Biochemist: The target is a Bacillota protein with a DtxR-type helix-turn-helix domain, and the binder is a nanobody.

Target sequence: MRTRESEEMYLETILLLKKKKGNVRSVDVVEELGYAKSSVSRAVNLLIQKGYVNMDRNGDLTLTASGEEKASSVFERHYYITRALIKIGADAALAEANACRIEHVVSDDMFELIKKFAACD

Starting nanobody: EVKLVESGGGLVQPGGSLRLSCAASGFTYPSLYMGWYRQTPGKQRDLVADIYILDFIYYGDSVKGRFTISRDNTKNTVYLQMNSLKPEDTAVYYCARVYRRRLKYYQYWGQGTQVTVSS

Predicted starting complex, target first:
């Protein structure tokens, strides 16, 4: 099953790993997510087919411009949802964990309300 | 093991400046979240400023315009530049960081550094 949630999770993970290390391969994604190797391989190949990810001859993964835009949009959602959860009383780790669960599934309209709440004093 | 070490606190006159540092050791991956908090005796820790991956930044209202959060990924260090310090900024300042590994989230705290703003 390939959904917006799944694609966003992989793109977010690749972006995070690129900030951690110079070379990112599918095995690093497997280790980071704890998913089956075959599932990760299929997901990465689909993202390459969709033009979100490039893989060089050494297996190094990079995000395309469109892949980076999509991943960055997910991180913006992450930021505002985390901010909102901290505002209602969550500590940072609890907020981060639950923002990760919410950010992929919240509708655009609901996100705009969450964003306004997070920005309001 | 992961350790966070704050430094740069001290005694300073009102209107002065201090730069706090929070260096991480024991791992090489970047934090999703890095925050500075402060606590006075008998009160809860208050959020001062935080910085998220991709450099989204938040400042508490009482420090906005006076404090600047930044980071240096090559040194695995986050900074808090505190300008125009006031007596009410007196507190123990704590660094907090959140990491994700295998979809689990881990929060670490430093031991704190005292900032005293006194005439």
């Amino acid at each position: 099953m390939r959904t917006r949630e799944s694609e966003e999770m992989y793109l977010e993970t690749i972006l995070l790993l690129k900030k951690k290390k110079g070379n990112v391969r599918s095995v690093d994604v497997v280790e980071e997510l704890g998913y089956a190797k075959s599932s990760v391989s299929r997901a990465v190949n689909l993202l390459i087919q969709k033009g979100y990810v490039n893989m060089d001859r050494n297996g190094d993964l990079t995000l395309t411009a469109s892949g980076e835009e999509k991943a960055s949009s997910v991180f913006e959602r992450h930021y505002y949802i985390t901010r909102a959860l901290i505002k209602i009383g969550a500590d940072a780790a609890l907020a981060e964990a639950n923002a990760c669960r919410i950010e992929h599934v919240v509708s655009d309209d609901m996100f705009e309300l969450i964003k306004k709440f997070a920005a309001c004093d | 093991e992961v350790k966070l070490v704050e430094s740069g606190g001290g005694l300073v006159q009102p209107g002065g400046s201090l730069r706090l540092s929070c260096a991480a050791s024991g791992f090489t991956y970047p934090s999703l979240y890095m925050g500075w908090y402060r606590q006075t005796p008998g009160k809860q820790r208050d959020l001062v400023a935080d910085i998220y991956i991709l450099d989204f930044i938040y400042y508490g209202d009482s420090v906005k315009g006076r404090f600047t959060i930044s980071r240096d990924n090559t040194k695995n260090t986050v900074y808090l530049q505190m300008n125009s310090l006031k007596p009410e900024d007196t507190a123990v300042y704590y660094c907090a960081r959140v990491y994700r590994r295998r979809l689990k989230y881990y929060q670490y705290w430093g031991q704190g550094t005292q900032v005293t703003v006194s005439s």

Where is the site?

Structural biologist: On a mostly helical surface. The nanobody's CDR1 lies against target Leu16, CDR2 covers target Phe75, Tyr79 and Arg83, and CDR3 reaches target Glu12, Glu31 and Glu32. Numbering is sequential along each chain, not by an antibody scheme. All structures and outcomes here are computed predictions, not laboratory measurements.

Biochemist: What happens with the nanobody edits Tyr58→Phe and Arg100→Asn?

Structural biologist: The design ranks lower, so the start remains the current lead. Tyr58 rests against target Arg83, while Arg100 pairs with target Glu12 and hydrogen-bonds to Thr13. Losing that charge may matter, but the variant cannot be placed reliably.

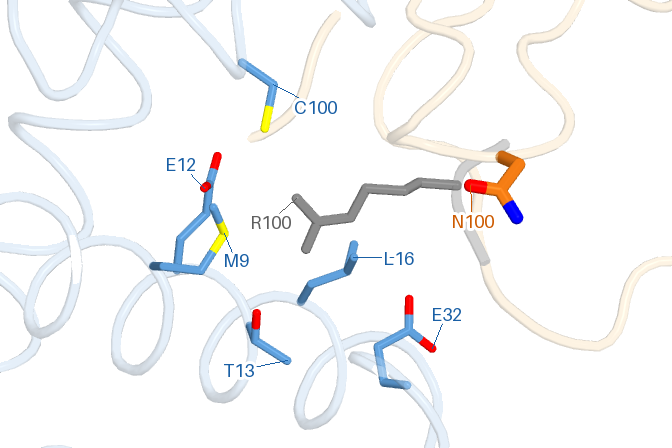
Arg100→Asn laid onto the earlier pose, with the old side chain gray, the new one orange, and target residues including Glu12 and Thr13 blue. The close-ups each come from a single predicted structure, whose polar contacts are dashed; only those that persist from model to model count as bonds in the text.

Biochemist: And Tyr52→Phe with Ile57→Lys?

Structural biologist: The ranking is essentially unchanged, and neither is kept. Phe52 stays on target Tyr79, trading Thr82 for Phe75 and His78. Position 57 loses its backbone hydrogen bond to target Tyr79, while binder Thr28 gains one to target Lys20, perhaps compensating.

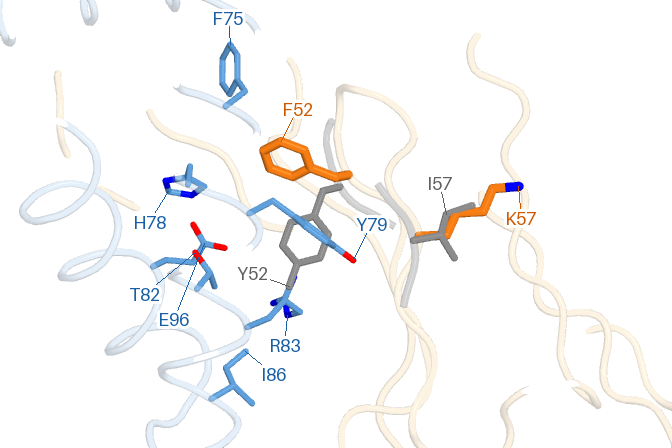
Tyr52→Phe and Ile57→Lys beside target Phe75, His78 and Tyr79.

Biochemist: What about Tyr52→Phe with Tyr106→Thr?

Structural biologist: The modelled interface improves, and this becomes the current lead. Phe52 meets target Tyr79 and Thr82 as tyrosine does, suggesting the hydroxyl is dispensable. Position 106, previously without steady contact, just grazes target Ala93. These contacts don't explain the gain.

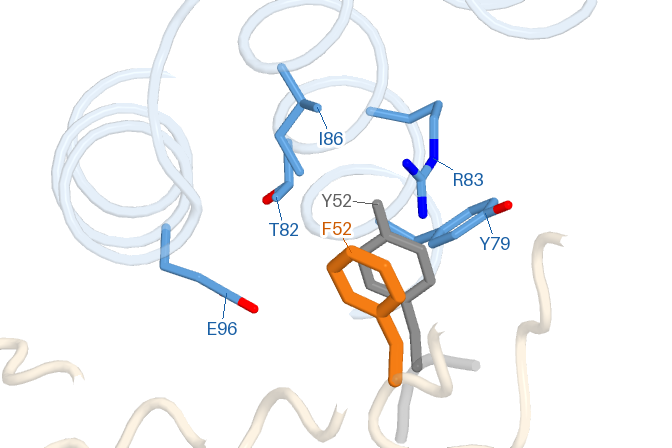
Tyr52→Phe with target Tyr79 and Thr82.

Biochemist: How do Arg100→Phe and Tyr105→Met fare?

Structural biologist: They rank far lower and are dropped. In the current lead, Arg100 forms salt bridges with target Glu12 and Glu32, and Tyr105 lies across target Glu96, Ala97 and Cys100. Losing either the charge or the tyrosine ring could hurt, though the new placement is uncertain.

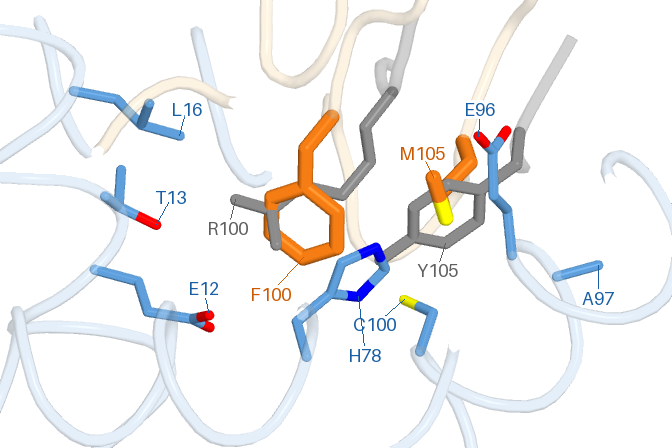
Arg100→Phe and Tyr105→Met with target Glu12, Glu96 and Cys100.

Biochemist: The next step is Ile57→Thr with Tyr58→His.

Structural biologist: The predicted effect is positive, so both carry forward. Thr57 makes a backbone hydrogen bond to target Tyr79, which the preceding lead's isoleucine only brushes, and His58 keeps the contact with target Arg83. The restored bond may help, even though binder Arg100 loses its bridge to target Glu12.

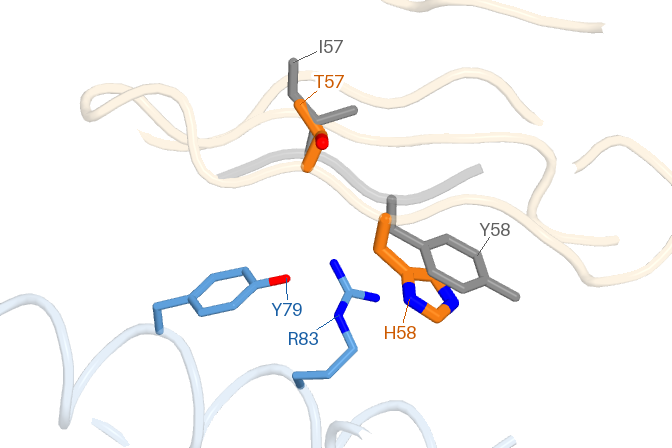
Ile57→Thr and Tyr58→His beside target Tyr79 and Arg83.

Biochemist: And Leu32→Thr with Arg101→His?

Structural biologist: The modelled interaction gets stronger, and both join the current lead. Thr32 keeps target Leu16, gives up Phe75 and hydrogen-bonds to Glu96, whose carboxylate plausibly suits a hydroxyl better than leucine. Position 101 exchanges a salt bridge with target Glu31 for simple packing. Neither edit can take sole credit.

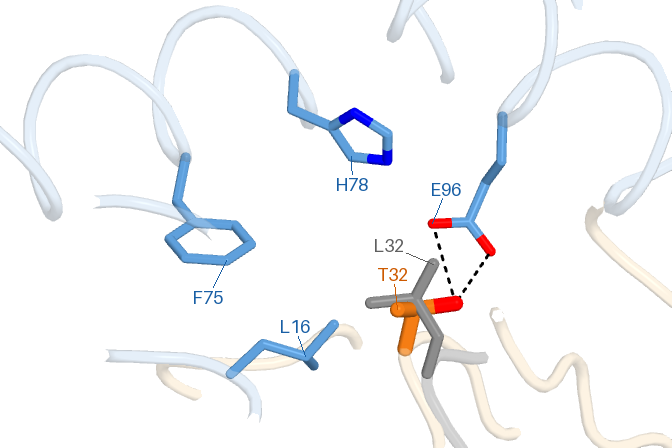
Leu32→Thr among target Leu16, Phe75 and Glu96.

Biochemist: What do Phe27→His and Tyr29→Gln do?

Structural biologist: The design ranks about level, so the current lead stays. Both original rings only skim target Lys20; Gln29 does likewise, and His27 has no lasting contact. These positions seem peripheral.

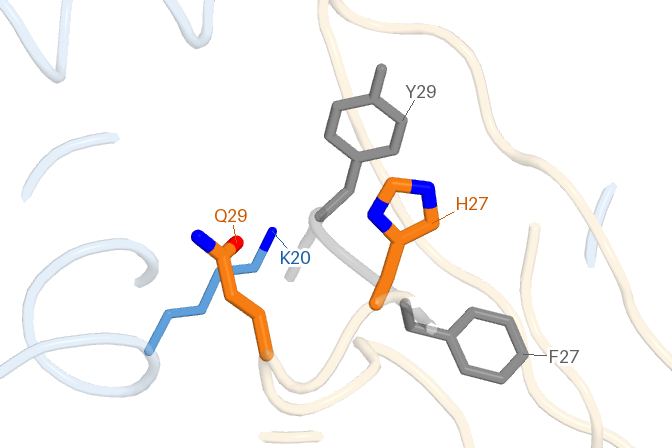
Phe27→His and Tyr29→Gln near target Lys20, with the old binder laid onto the new pose.

Biochemist: And His101→Arg with Gln107→Arg?

Structural biologist: That is computed to be strongly unfavorable. Arg101 adds a hydrogen bond to target Glu31's backbone, but binder Arg102 loses its salt bridge to that residue. Arg107 trades a hydrogen bond to target Ala93's backbone for a bridge to Asp91. The new bonds may not repay the lost ones, and neither edit stays.

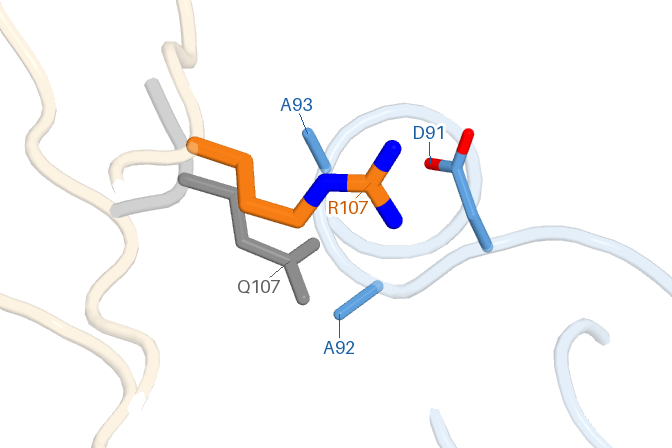
Gln107→Arg beside target Asp91, Ala92 and Ala93.

Biochemist: How about His101→Gln with Leu103→Phe?

Structural biologist: The modelled interface deteriorates, so both are discarded. Phe103 adds target Tyr35 and Cys100 to leucine's partners, Met9 and Leu33. However, target Glu31 loses both its packing with binder position 101 and its bridge to binder Arg102, which may outweigh that.

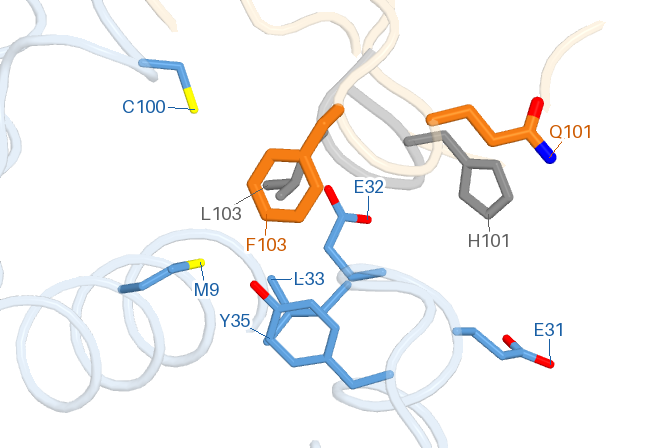
His101→Gln and Leu103→Phe with target Met9, Glu31 and Tyr35.

Biochemist: And Leu103→Phe with Arg102→His?

Structural biologist: This ranks lower than the current lead. His102 retains the hydrogen bonds to the target backbone at Glu31 and Glu32, but this mostly neutral side chain makes no salt bridge. Phe103 again reaches target Cys100. The missing charge or the added bulk could be responsible.

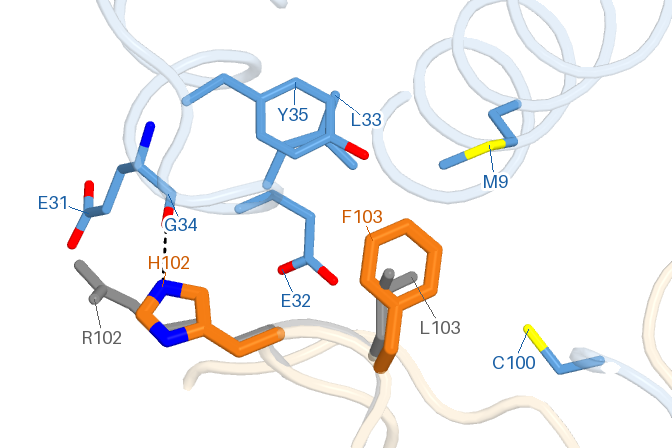
Arg102→His and Leu103→Phe with target Glu31, Glu32 and Cys100.

Biochemist: What comes of Tyr33→His with Phe52→Asn?

Structural biologist: The modelled interaction gets weaker. Tyr33's packing on target Ala92 gives way to glancing contacts, and Asn52 hardly reaches target Tyr79, whereas phenylalanine sits against Tyr79, Thr82 and Glu96. The larger rings probably fill this surface better, and they stay.

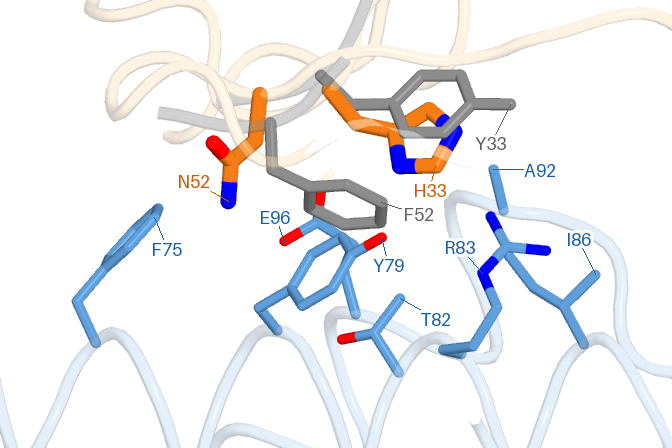
Tyr33→His and Phe52→Asn near target Tyr79, Thr82 and Ala92.

Biochemist: And Phe56→Arg with His101→Asn?

Structural biologist: The predicted effect is strongly negative, and the current lead holds. Arg56 gains a salt bridge to target Glu76 but lacks the ring's packing on Tyr79, while Asn101 leaves target Glu31. The whole nanobody sits differently, so a local cause is hard to assign.

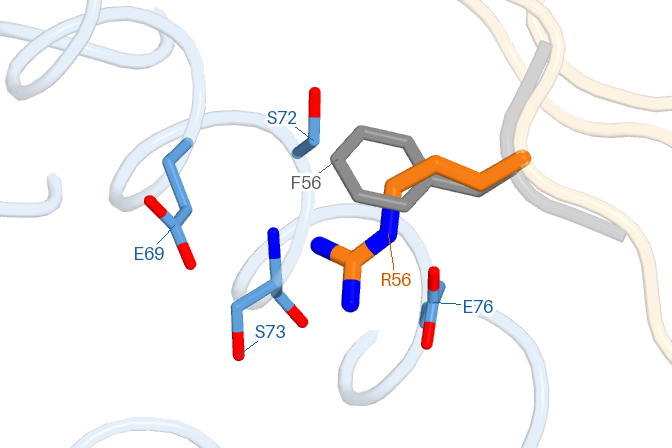
Phe56→Arg near target Ser72 and Glu76, with the old binder laid onto the new pose.

Biochemist: The next step pairs His58→Tyr with Arg102→Gly.

Structural biologist: It is computed to be unfavorable and is not kept. Either ring at 58 contacts target Arg83. Gly102 preserves the backbone hydrogen bond with target Glu32 but loses the bonds to Glu31 and the packing on Gly34, suggesting that arginine's side chain matters.

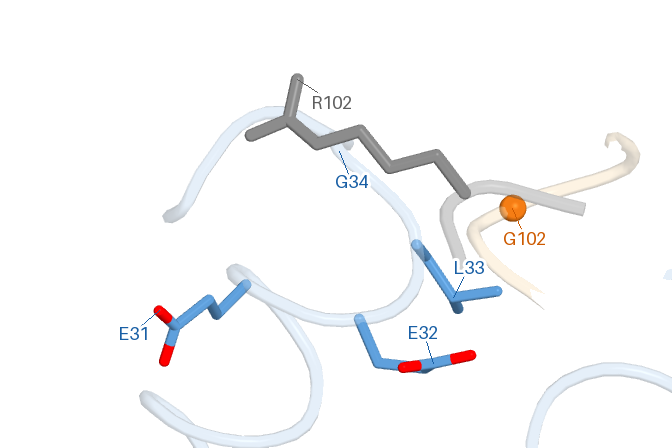
Arg102→Gly beside target Glu31, Glu32 and Gly34.

Biochemist: What about Tyr33→Trp with His101→Met?

Structural biologist: The modelled interface deteriorates sharply, so neither carries forward. Trp33 keeps target Ala92 and adds Glu96, which binder Phe52 no longer touches. Met101 still meets target Glu31, but binder Arg102's bridge there disappears. Disturbed neighbors may contribute, though these shifts hardly explain so large a drop.

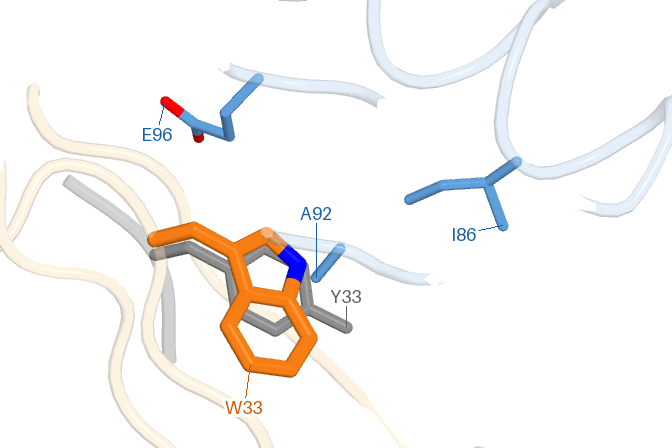
Tyr33→Trp with target Ile86, Ala92 and Glu96.

Biochemist: And Val98→Gly with Arg100→His?

Structural biologist: They rank far below the current lead. Gly98 loses valine's contact with target Ala92 and Ala93. His100 turns to target Glu96 and Cys100, abandoning Glu12, Thr13 and Glu32, and binder Thr32 loses its hydrogen bond. Lost packing and lost charge pairing may both contribute.

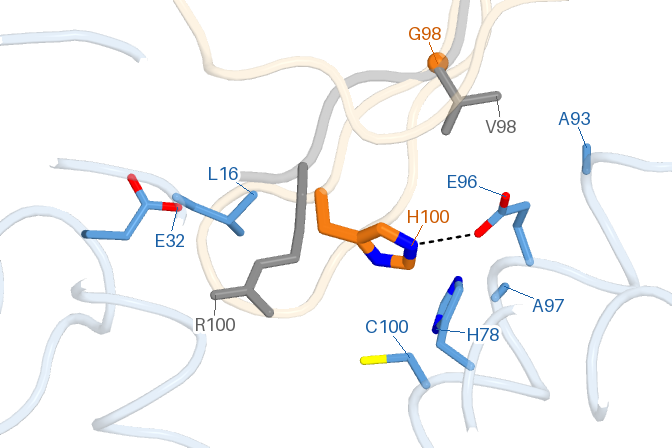
Val98→Gly and Arg100→His among target Glu32, Ala93 and Glu96.

Biochemist: How do Phe27→Asn and Arg100→Gly compare?

Structural biologist: Their predicted effect is negative, and both are dropped. Neither new residue holds a target contact. Phe27 only grazes target Lys20 to begin with, so losing arginine's salt bridges, hydrogen bond and packing is the likelier cause.

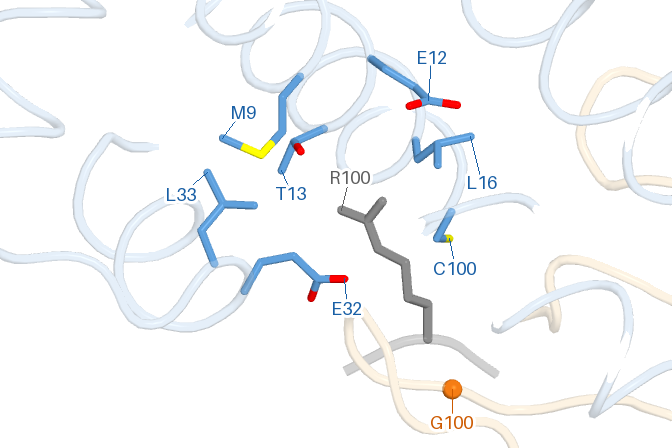
Arg100→Gly with target Glu12, Thr13 and Glu32.

Biochemist: And Phe27→Trp with Arg100→Asn?

Structural biologist: The modelled interaction is weaker than the current lead's. Trp27 remains marginal at target Lys20. Asn100 merely brushes target Leu16 and Glu32, and being short and neutral, probably cannot replace arginine among these acids.

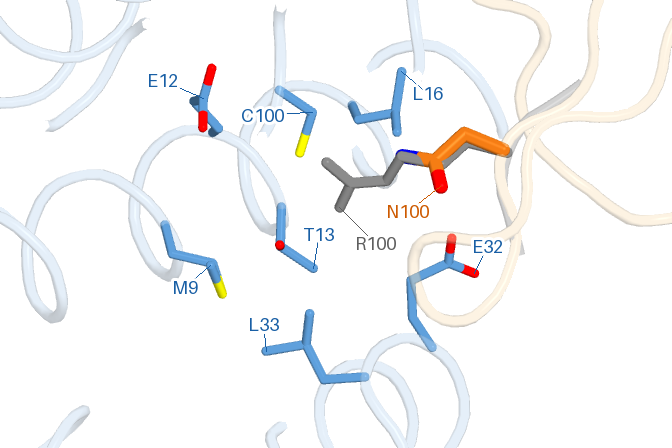
Arg100→Asn near target Glu12, Leu16 and Glu32.

Biochemist: What about Arg100→Asn with Gln107→Trp?

Structural biologist: That is computed to be highly unfavorable. It removes arginine's charge and the glutamine that hydrogen-bonds to target Ala93's backbone. With no dependable placement, the new contacts are unknown.

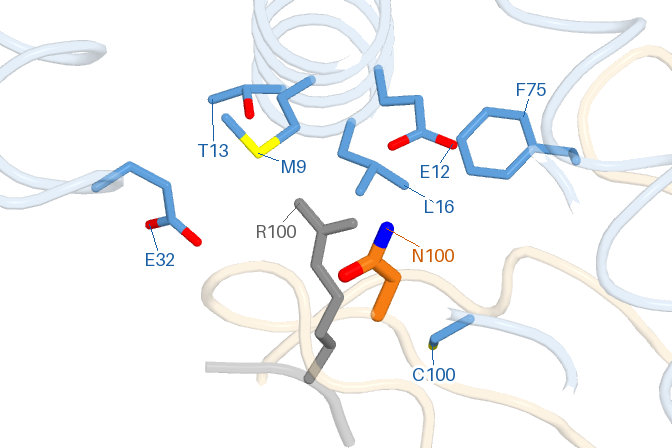
Arg100→Asn with target Glu12, Thr13 and Glu32.

Biochemist: Which design ranks highest overall?

Structural biologist: The one carrying Leu32→Thr, Tyr52→Phe, Ile57→Thr, Tyr58→His, Arg101→His and Tyr106→Thr. It ranks far above the start, with a confidently predicted interface.

Its sequence: EVKLVESGGGLVQPGGSLRLSCAASGFTYPSTYMGWYRQTPGKQRDLVADIFILDFTHYGDSVKGRFTISRDNTKNTVYLQMNSLKPEDTAVYYCARVYRHRLKYTQYWGQGTQVTVSS

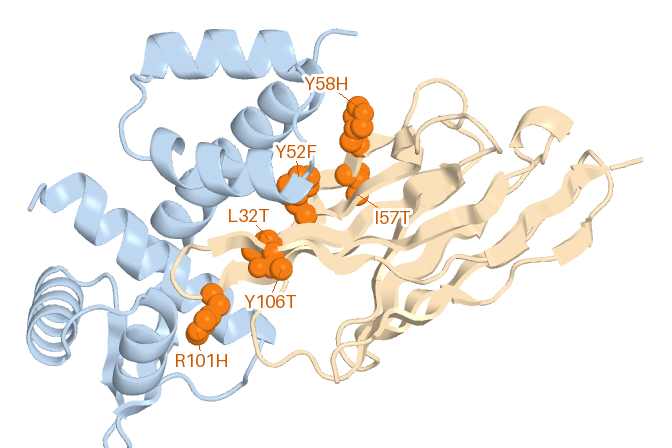
The final complex, with the target pale blue, the binder pale orange, and side chains that differ from the start as orange spheres.

Biochemist: So what does this target want from a binder?

Structural biologist: The predictions favor arginines at binder positions 100 and 102, facing target Glu12, Glu31 and Glu32. Between them they favor His101, since several variants replacing it also lose Arg102's bridge. They favor hydrophobic packing too: binder Phe52 and Phe56 around target Tyr79, binder Tyr33 and Val98 on target Ala92, and binder Leu103 on target Met9 and Leu33. Binder Thr32, Thr57 and Gln107 supply hydrogen bonds to target Glu96, Tyr79 and Ala93, respectively.

They disfavor removing either arginine, shrinking the packing residues, or adding bulk at binder positions 33, 103 and 107, and a new salt bridge at 56 or 107 is no guarantee of a gain. Because the edits come in pairs, each single-position preference remains an inference.